A nanobody against the C-terminal domain of a transcription-repair-coupling factor

The target was a transcription-repair-coupling factor C-terminal domain-containing protein from Gammaproteobacteria.

Target sequence: MNLHVQELIPDDYLPDVHMRLILYKRIANADTFDALDDLKAEVIDRFGALPEAARSLFRSTEIRLASEALGIARIDVGPASGRLDFDADTPVHPLTVVGLVQGEADVYRLEDATTLRFSSATLAEPEARFEFVEGLLERLAPPVPAPVPASVAATA

Starting nanobody, numbered sequentially along the chain: QVQLVESGGGLVQPGGSLRLSCAASGFAFRIYGMSWVRQAPGEGFEWVSSISFEGRTEDGDSAKGRFTTSRDDAKNTLYLQMSNLQPEDTGVYYCATSFDTRDGWQFQSWGQGTQVTVSS

Computed backbone of the complex, before any changes:
Amino acid sequence: MNLHVQELIPDDYLPDVHMRLILYKRIANADTFDALDDLKAEVIDRFGALPEAARSLFRSTEIRLASEALGIARIDVGPASGRLDFDADTPVHPLTVVGLVQGEADVYRLEDATTLRFSSATLAEPEARFEFVEGLLERLAPPVPAPVPASVAATA
Amino acid sequence: QVQLVESGGGLVQPGGSLRLSCAASGFAFRIYGMSWVRQAPGEGFEWVSSISFEGRTEDGDSAKGRFTTSRDDAKNTLYLQMSNLQPEDTGVYYCATSFDTRDGWQFQSWGQGTQVTVSS
């Protein structure tokens, strides 16, 4: 997964090289949102407010976790265009992908059965790039089944 | 089984405050965008506010400056803190899963709603 943004923890935030390497490993090994959120809170408590590069690293890791939940094997997004590669077992509905391509053909296209490509001028700015990807993942999340009324659940 | 259960509604006087909650279960709440939508008696649905899975909020015109939307992902709960309520804020408030498009916010799965009444 690559968003082509600065994600290296600055020396003036965390001077100890050994501790930075351990932190990178802990972030890479976080496999739940709760574990990542706890780690972020620990880092802020020990070293202070996150600098921009560290915020980007955590945000990219949150995108990785969301993409894994959606069966997305690869994300690569640059300043002009990007791609998502779906796993064979993705929970993303094919009709959702078709809807993107048909409804927003100036932005989205399918390259093949598992590759969604996109381009937009908004990708040039790192913040807008993050927002674009996050919004896309929210849109790709499969529809939640109709909720069961609380009164029915309470009788169980 | 999926549940979205709104609570915290009630009767308040103009200028009053309420905090609404939406308890979510049966789905991976953390990766979904969420919205508050309201319906006044005899009116259509009005978007109140939305919050992304990353915590970024966007407010409708009626909510700006008065309402604050938040989420507690550890508790799978969406909140709406309302202040300086006016009679025009009377209605049923729903939480929904949502996502943004170029045509505006889209709302998918809805709760049953909680009644808010602002009256003297």
């Amino acid at each position: 997964m690559n968003l082509h943004v600065q994600e290296l923890i600055p020396d003036d935030y965390l001077p100890d090289v050994h501790m930075r390497l351990i932190l990178y490993k802990r972030i890479a090994n976080a496999d739940t949102f709760d574990a990542l959120d706890d780690l972020k809170a620990e880092v802020i408590d020990r070293f202070g407010a996150l600098p921009e590069a560290a915020r980007s690293l955590f945000r990219s890791t949150e995108i990785r976790l969301a993409s894994e939940a959606l069966g997305i094997a690869r994300i690569d997004v640059g300043p002009a265009s990007g791609r998502l590669d779906f796993d064979a077992d993705t929970p993303v509905h094919p009709l959702t992908v078709v809807g993107l391509v048909q409804g927003e053909a100036d932005v989205y296209r399918l390259e093949d059965a598992t590759t969604l490509r996109f381009s937009s001028a908004t990708l040039a700015e790192p913040e807008a790039r993050f927002e674009f990807v996050e919004g896309l993942l929210e849109r790709l999340a499969p529809p939640v089944p109709a909720p069961v009324p609380a009164s029915v659940a309470a009788t169980a | 089984q999926v549940q979205l259960v709104e609570s915290g509604g009630g009767l308040v006087q103009p200028g009053g405050s309420l905090r609404l909650s939406c308890a979510a279960s049966g789905f991976a709440f953390r990766i979904y965008g969420m919205s508050w939508v309201r319906q006044a008696p005899g009116e259509g649905f009005e978007w109140v506010s939305s919050i992304s899975f990353e915590g970024r909020t966007e407010d409708g015109d009626s909510a700006k400056g008065r309402f604050t939307t938040s989420r507690d992902d550890a508790k799978n709960t969406l909140y709406l803190q309302m202040s300086n309520l006016q009679p025009e804020d009377t209605g049923v408030y729903y939480c929904a899963t949502s996502f943004d498009t170029r045509d505006g916010w889209q709302f998918q799965s809805w709760g049953q709603g909680t009644q808010v009444t602002v009256s003297s």

All structures and binding outcomes were computed rather than measured.

The first trial put tyrosine in place of the binder's Trp105 and produced no net change in predicted binding. Neither ring made a steady contact from this CDR3 position, which probably explains the tolerance. The binder's Arg102 lost its salt bridge to the target's Glu104 without evident cost. The starting sequence remained the best design so far.

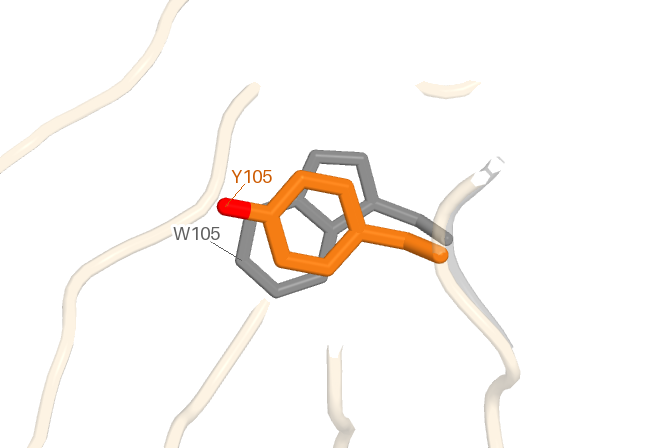
Tyrosine in place of Trp105, with the old side chain gray and the new one orange; target residues, blue in these close-ups, are too distant to appear here. The close-ups each come from a single predicted structure, whose polar contacts are dashed; only those that persist from model to model count as bonds in the text.

The second trial examined valine in place of Phe53 and asparagine in place of Arg56, and predicted binding was greatly reduced. In CDR2, Phe53 had rested against the target's Ala66, Glu134 and Glu138, while Arg56 had paired with the target's Glu131. The variant could not be placed reliably on the target and was dropped. Losing either the broad ring or the positive charge could have been responsible.

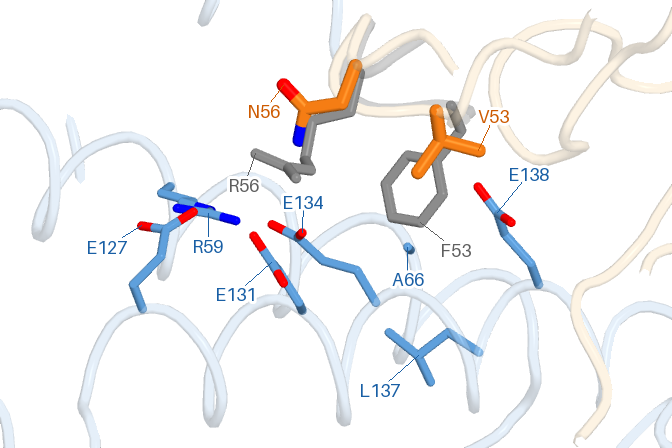
Valine in place of Phe53 and asparagine in place of Arg56, overlaid on the earlier pose near the target's Ala66, Glu131, Glu134 and Glu138.

With tyrosine in place of Asp100, the third variant was predicted to bind more tightly than the best design so far. Both side chains only grazed the target's Arg139, so local contacts did not explain the gain. Elsewhere, the binder's Arg30 acquired a salt bridge to the target's Asp37, while its Val2 and Leu4 lost contacts with the target's tail around Pro147. Tyr100 was carried forward.

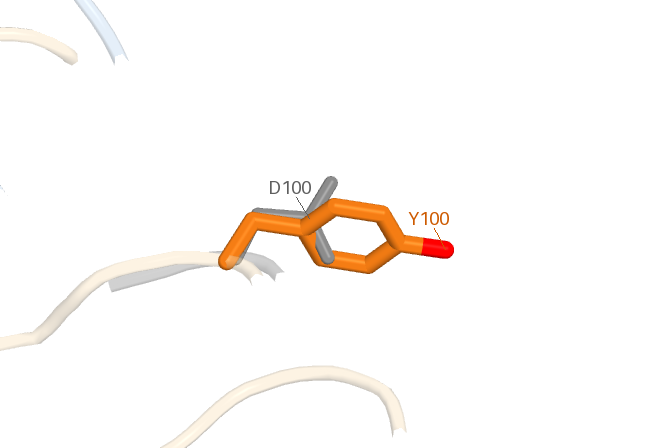
Tyrosine in place of Asp100, with no target residue near enough to draw.

Introducing valine in place of Arg30, arginine in place of Gly33 and histidine in place of Ser52 brought a large decline in predicted binding in the fourth trial. Val30 still touched the target's Phe33 but could not pair with its Asp37. Arg33 hardly reached the target's Glu138, although His52 formed a hydrogen bond to it. The binder shifted, and its Arg56 parted from the target's Glu131. Added bulk near Glu138 may have displaced the loops, and all three mutations were discarded.

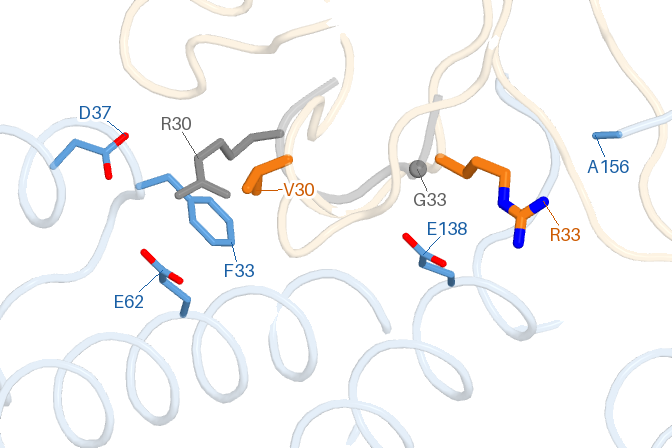
Valine in place of Arg30 and arginine in place of Gly33, with the target's Phe33, Asp37, Glu62 and Glu138.

In the fifth trial, methionine in place of Ile31, asparagine in place of Asp103 and leucine in place of Ser109 greatly weakened predicted binding and were not kept. Met31 covered the same hydrophobic target patch as isoleucine, comprising Phe33, Ala66, Ala69 and Leu70, and position 103 still had no steady partner. Leu109 touched the target's Val144 but, lacking a hydroxyl, lost serine's hydrogen bond to that residue's backbone. This may have contributed, though the binder also shifted and again lost the salt bridge from its Arg56.

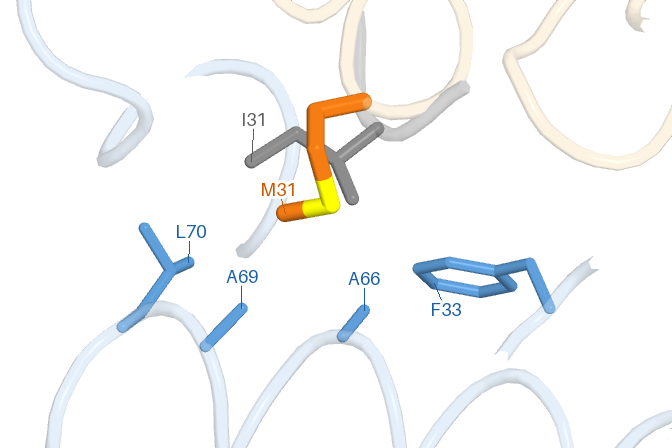
Methionine in place of Ile31, among the target's Phe33, Ala66, Ala69 and Leu70.

Introduced into the best design so far, glutamine in place of Arg30 and methionine in place of Asp103 produced a large predicted loss of binding in the sixth trial. The nanobody adopted a different pose, in which Gln30 lacked arginine's contacts with the target's Phe33 and Asp37. Met103, at a previously unengaged position, lay against the target's Met1, Arg64, Ser67, Ile72 and Ala73. These new contacts apparently did not compensate for leaving the original arrangement, and the pair was dropped.

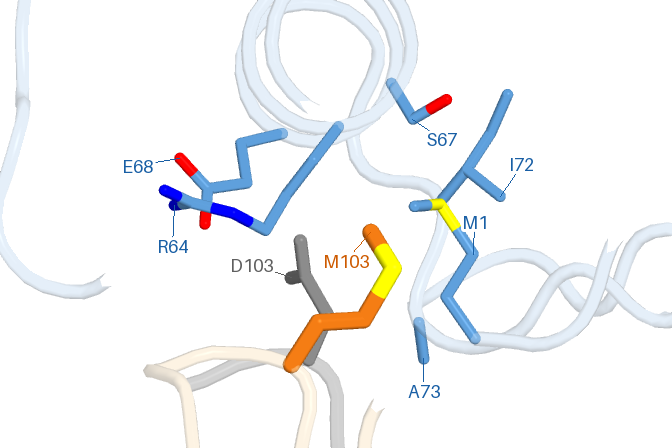
Methionine in place of Asp103, with the old binder overlaid on the new pose, near the target's Met1, Arg64, Ser67, Ile72 and Ala73.

The seventh trial examined valine in place of the binder's Gln106, which did essentially nothing to predicted binding. Neither side chain engaged the target steadily, so polarity there seemed to matter little. The framework's Tyr94 gained a contact with the target's Pro149, but the mutation was not retained.

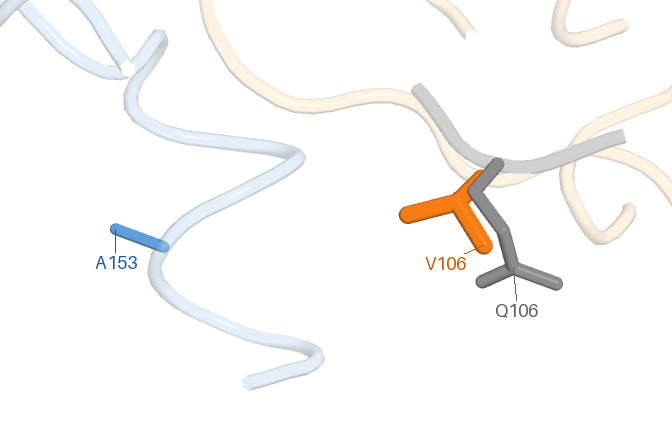
Valine in place of Gln106, near the target's Ala153.

With threonine in place of Asp103 and tyrosine in place of Gly104, the eighth variant was predicted to bind far more weakly and was set aside. Neither binder position had a steady partner before or after, but the nearby Thr101 lost contact with the target's Arg139. Aspartate and glycine often support tight turns, so the shape of CDR3 may have suffered.

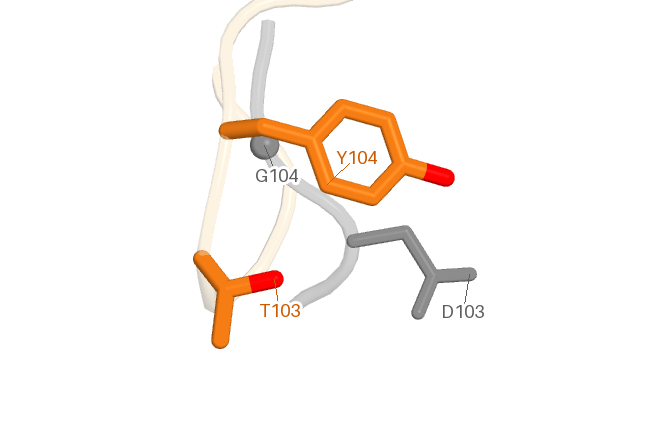
Threonine in place of Asp103 and tyrosine in place of Gly104, with the old binder overlaid on the new pose and no target residue within range.

Introducing leucine in place of Phe27 and proline in place of Ser52 gave a steep decline in predicted binding in the ninth trial. The binder's Phe27 had lain against the target's Val144, and its Ser52 had just brushed the target's Glu138. No dependable pose emerged, and neither mutation was kept. Leucine offers less surface and proline constrains the backbone, so either could have unsettled the loops.

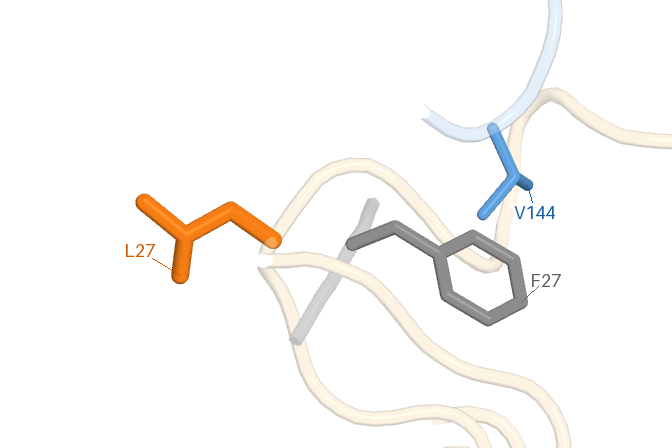
Leucine in place of Phe27, beside the target's Val144.

In the tenth trial, tryptophan in place of Phe53 and lysine in place of Tyr100 strengthened predicted binding. Trp53 kept phenylalanine's contacts with the target's Ala66, Glu134, Leu137 and Glu138, and extended to its Phe33, Glu62 and Ile63. It also gained a hydrogen bond to the backbone of Glu134, which an indole NH can donate and a phenyl ring cannot. Lys100 only skimmed the target's Glu138 and Arg139, making tryptophan the likelier contributor, although it was not tested alone. The gain came despite the loss of the Arg30 and Arg56 salt bridges to the target's Asp37 and Glu131, respectively. Both mutations were carried forward.

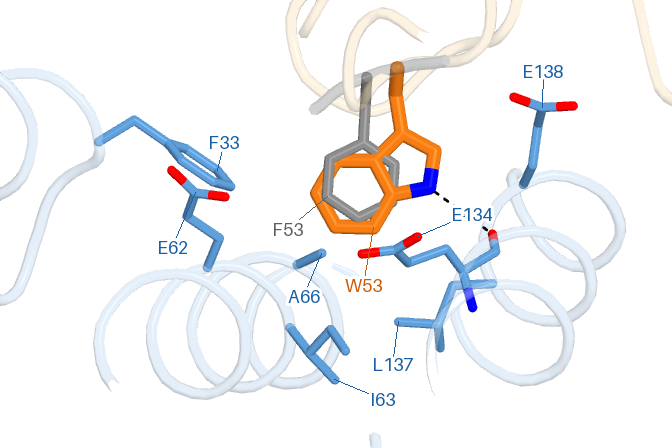
Tryptophan in place of Phe53, among the target's Phe33, Glu62, Ile63, Ala66, Glu134, Leu137 and Glu138.

Introduced into the best design so far, threonine in place of Ser52 produced no appreciable change in predicted binding in the eleventh trial. Both small hydroxyl residues made only marginal contact with the target's Glu138, suggesting that the extra methyl group fitted but added nothing. Serine stayed.

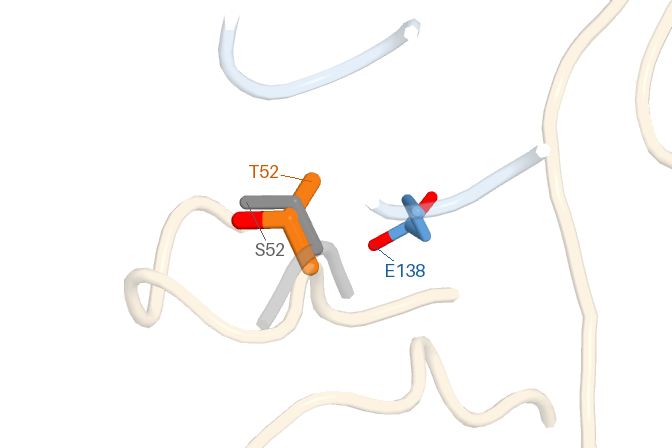
Threonine in place of Ser52, near the target's Glu138.

The twelfth trial examined tryptophan in place of Tyr32 and tyrosine in place of Gly33, which sharply reduced predicted binding. In CDR1, Tyr32 had nestled against the target's Ala141 and Val144 and hydrogen-bonded to the backbone of its Pro142, while Gly33 lay at the edge of its Glu138. The enlarged loop yielded no reliable complex, perhaps through crowding, and the variant was dropped.

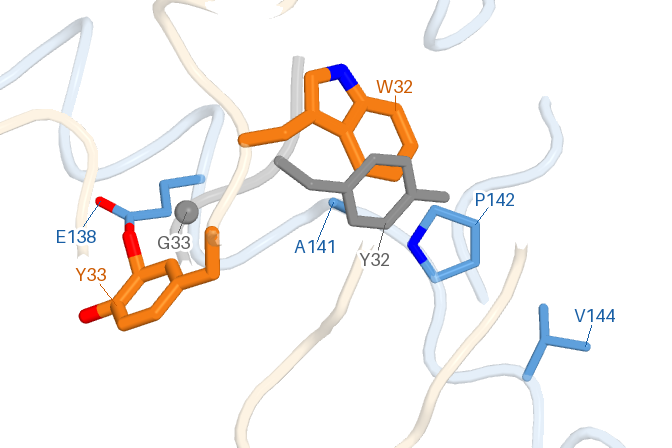
Tryptophan in place of Tyr32 and tyrosine in place of Gly33, with the target's Glu138, Ala141, Pro142 and Val144.

With only tryptophan in place of Tyr32, the thirteenth variant was predicted to bind far more weakly than the best design so far. Again no convincing pose was found, so this mutation sufficed for the loss. The wider indole, lacking tyrosine's hydroxyl, probably could not reproduce the fit and hydrogen bond around the target's Pro142. Tyr32 stayed.

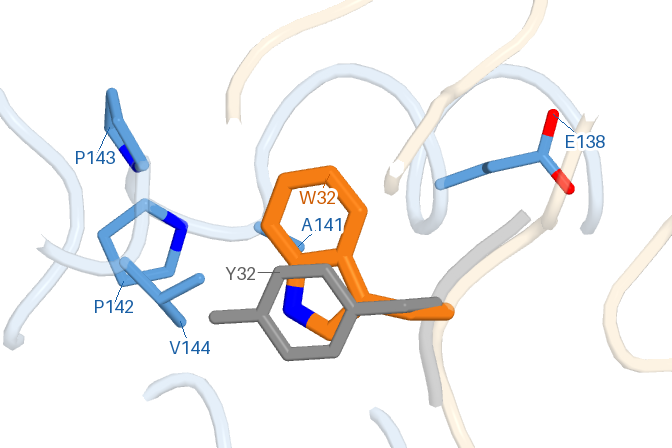
Tryptophan in place of Tyr32, overlaid on the earlier pose beside the target's Glu138 and Ala141 through Val144.

Introducing valine in place of Glu54, lysine in place of Arg56 and tyrosine in place of Trp105 improved predicted binding in the fourteenth trial. Glu54 had held a negative charge near the target's Glu62 and Glu134; valine removed it while still touching Glu134. Arg56 had paired with Glu134 but sat near the target's positively charged Arg59, whereas Lys56 paired with the target's Glu131 without that close approach. Tyr105 made no steady contact and had been neutral in the first trial, so relief of charge repulsion in CDR2 was the likelier explanation. All three were carried forward.

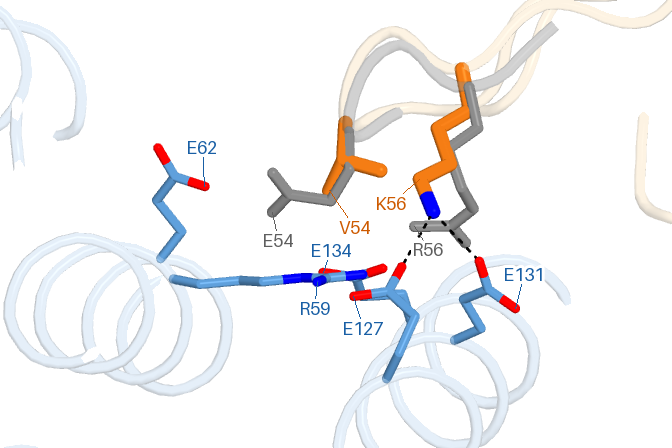
Lysine in place of Arg56 and valine in place of Glu54, with the target's Arg59, Glu62, Glu131 and Glu134.

In the fifteenth trial, leucine in place of Gly33 and histidine in place of Ser98 weakened predicted binding. Both original residues had barely reached the target's Glu138. Leu33 now pressed against it, while His98 had no steady partner. The binder shifted, its Trp53 lost a backbone hydrogen bond to Glu138, and its Lys100 approached the like-charged Arg139 of the target. Crowding may have displaced the loops, and neither mutation was kept.

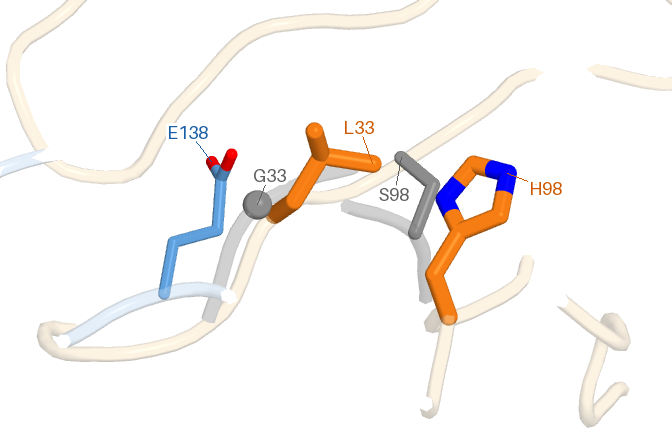
Leucine in place of Gly33 and histidine in place of Ser98, beside the target's Glu138.

The best design overall came from the fourteenth trial. It differed from the start by Trp53, Val54, Lys56, Lys100 and Tyr105, and was predicted to bind far better, with a confidently modelled interface.

Final sequence: QVQLVESGGGLVQPGGSLRLSCAASGFAFRIYGMSWVRQAPGEGFEWVSSISWVGKTEDGDSAKGRFTTSRDDAKNTLYLQMSNLQPEDTGVYYCATSFKTRDGYQFQSWGQGTQVTVSS

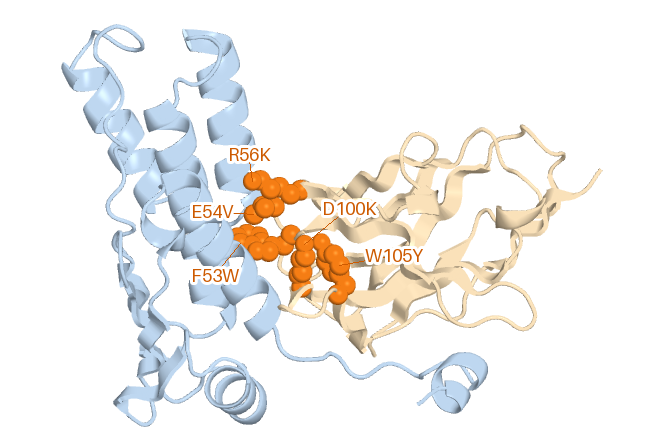
The final complex, with the target pale blue, the binder pale orange and the side chains that differ from the start as orange spheres.

On the target's helices, the predictions favored a large aromatic at binder position 53, especially tryptophan with its hydrogen-bond donor, and hydrophobic Ile31 beside Arg30 at the target's Phe33. This acidic neighborhood appeared to suit an uncharged residue at binder position 54 and lysine at 56. Along the target's proline-rich tail, they favored keeping the binder's Phe27, Tyr32 and Ser109, the latter two for hydrogen bonds to the target backbone. In CDR3, Phe99 and Thr101 met the target's Arg139, and positively charged Arg102 paired with its Glu104 and Asp106.

The clearest change to avoid was tryptophan at binder position 32. Evidence from combined mutations also argued against enlarging the binder's Gly33, putting histidine or proline at 52, or replacing Arg30, Asp103 or Gly104. Binder positions 105 and 106 tolerated the substitutions tried, but the predictions otherwise favored caution in the loops, even at residues that scarcely touched the target.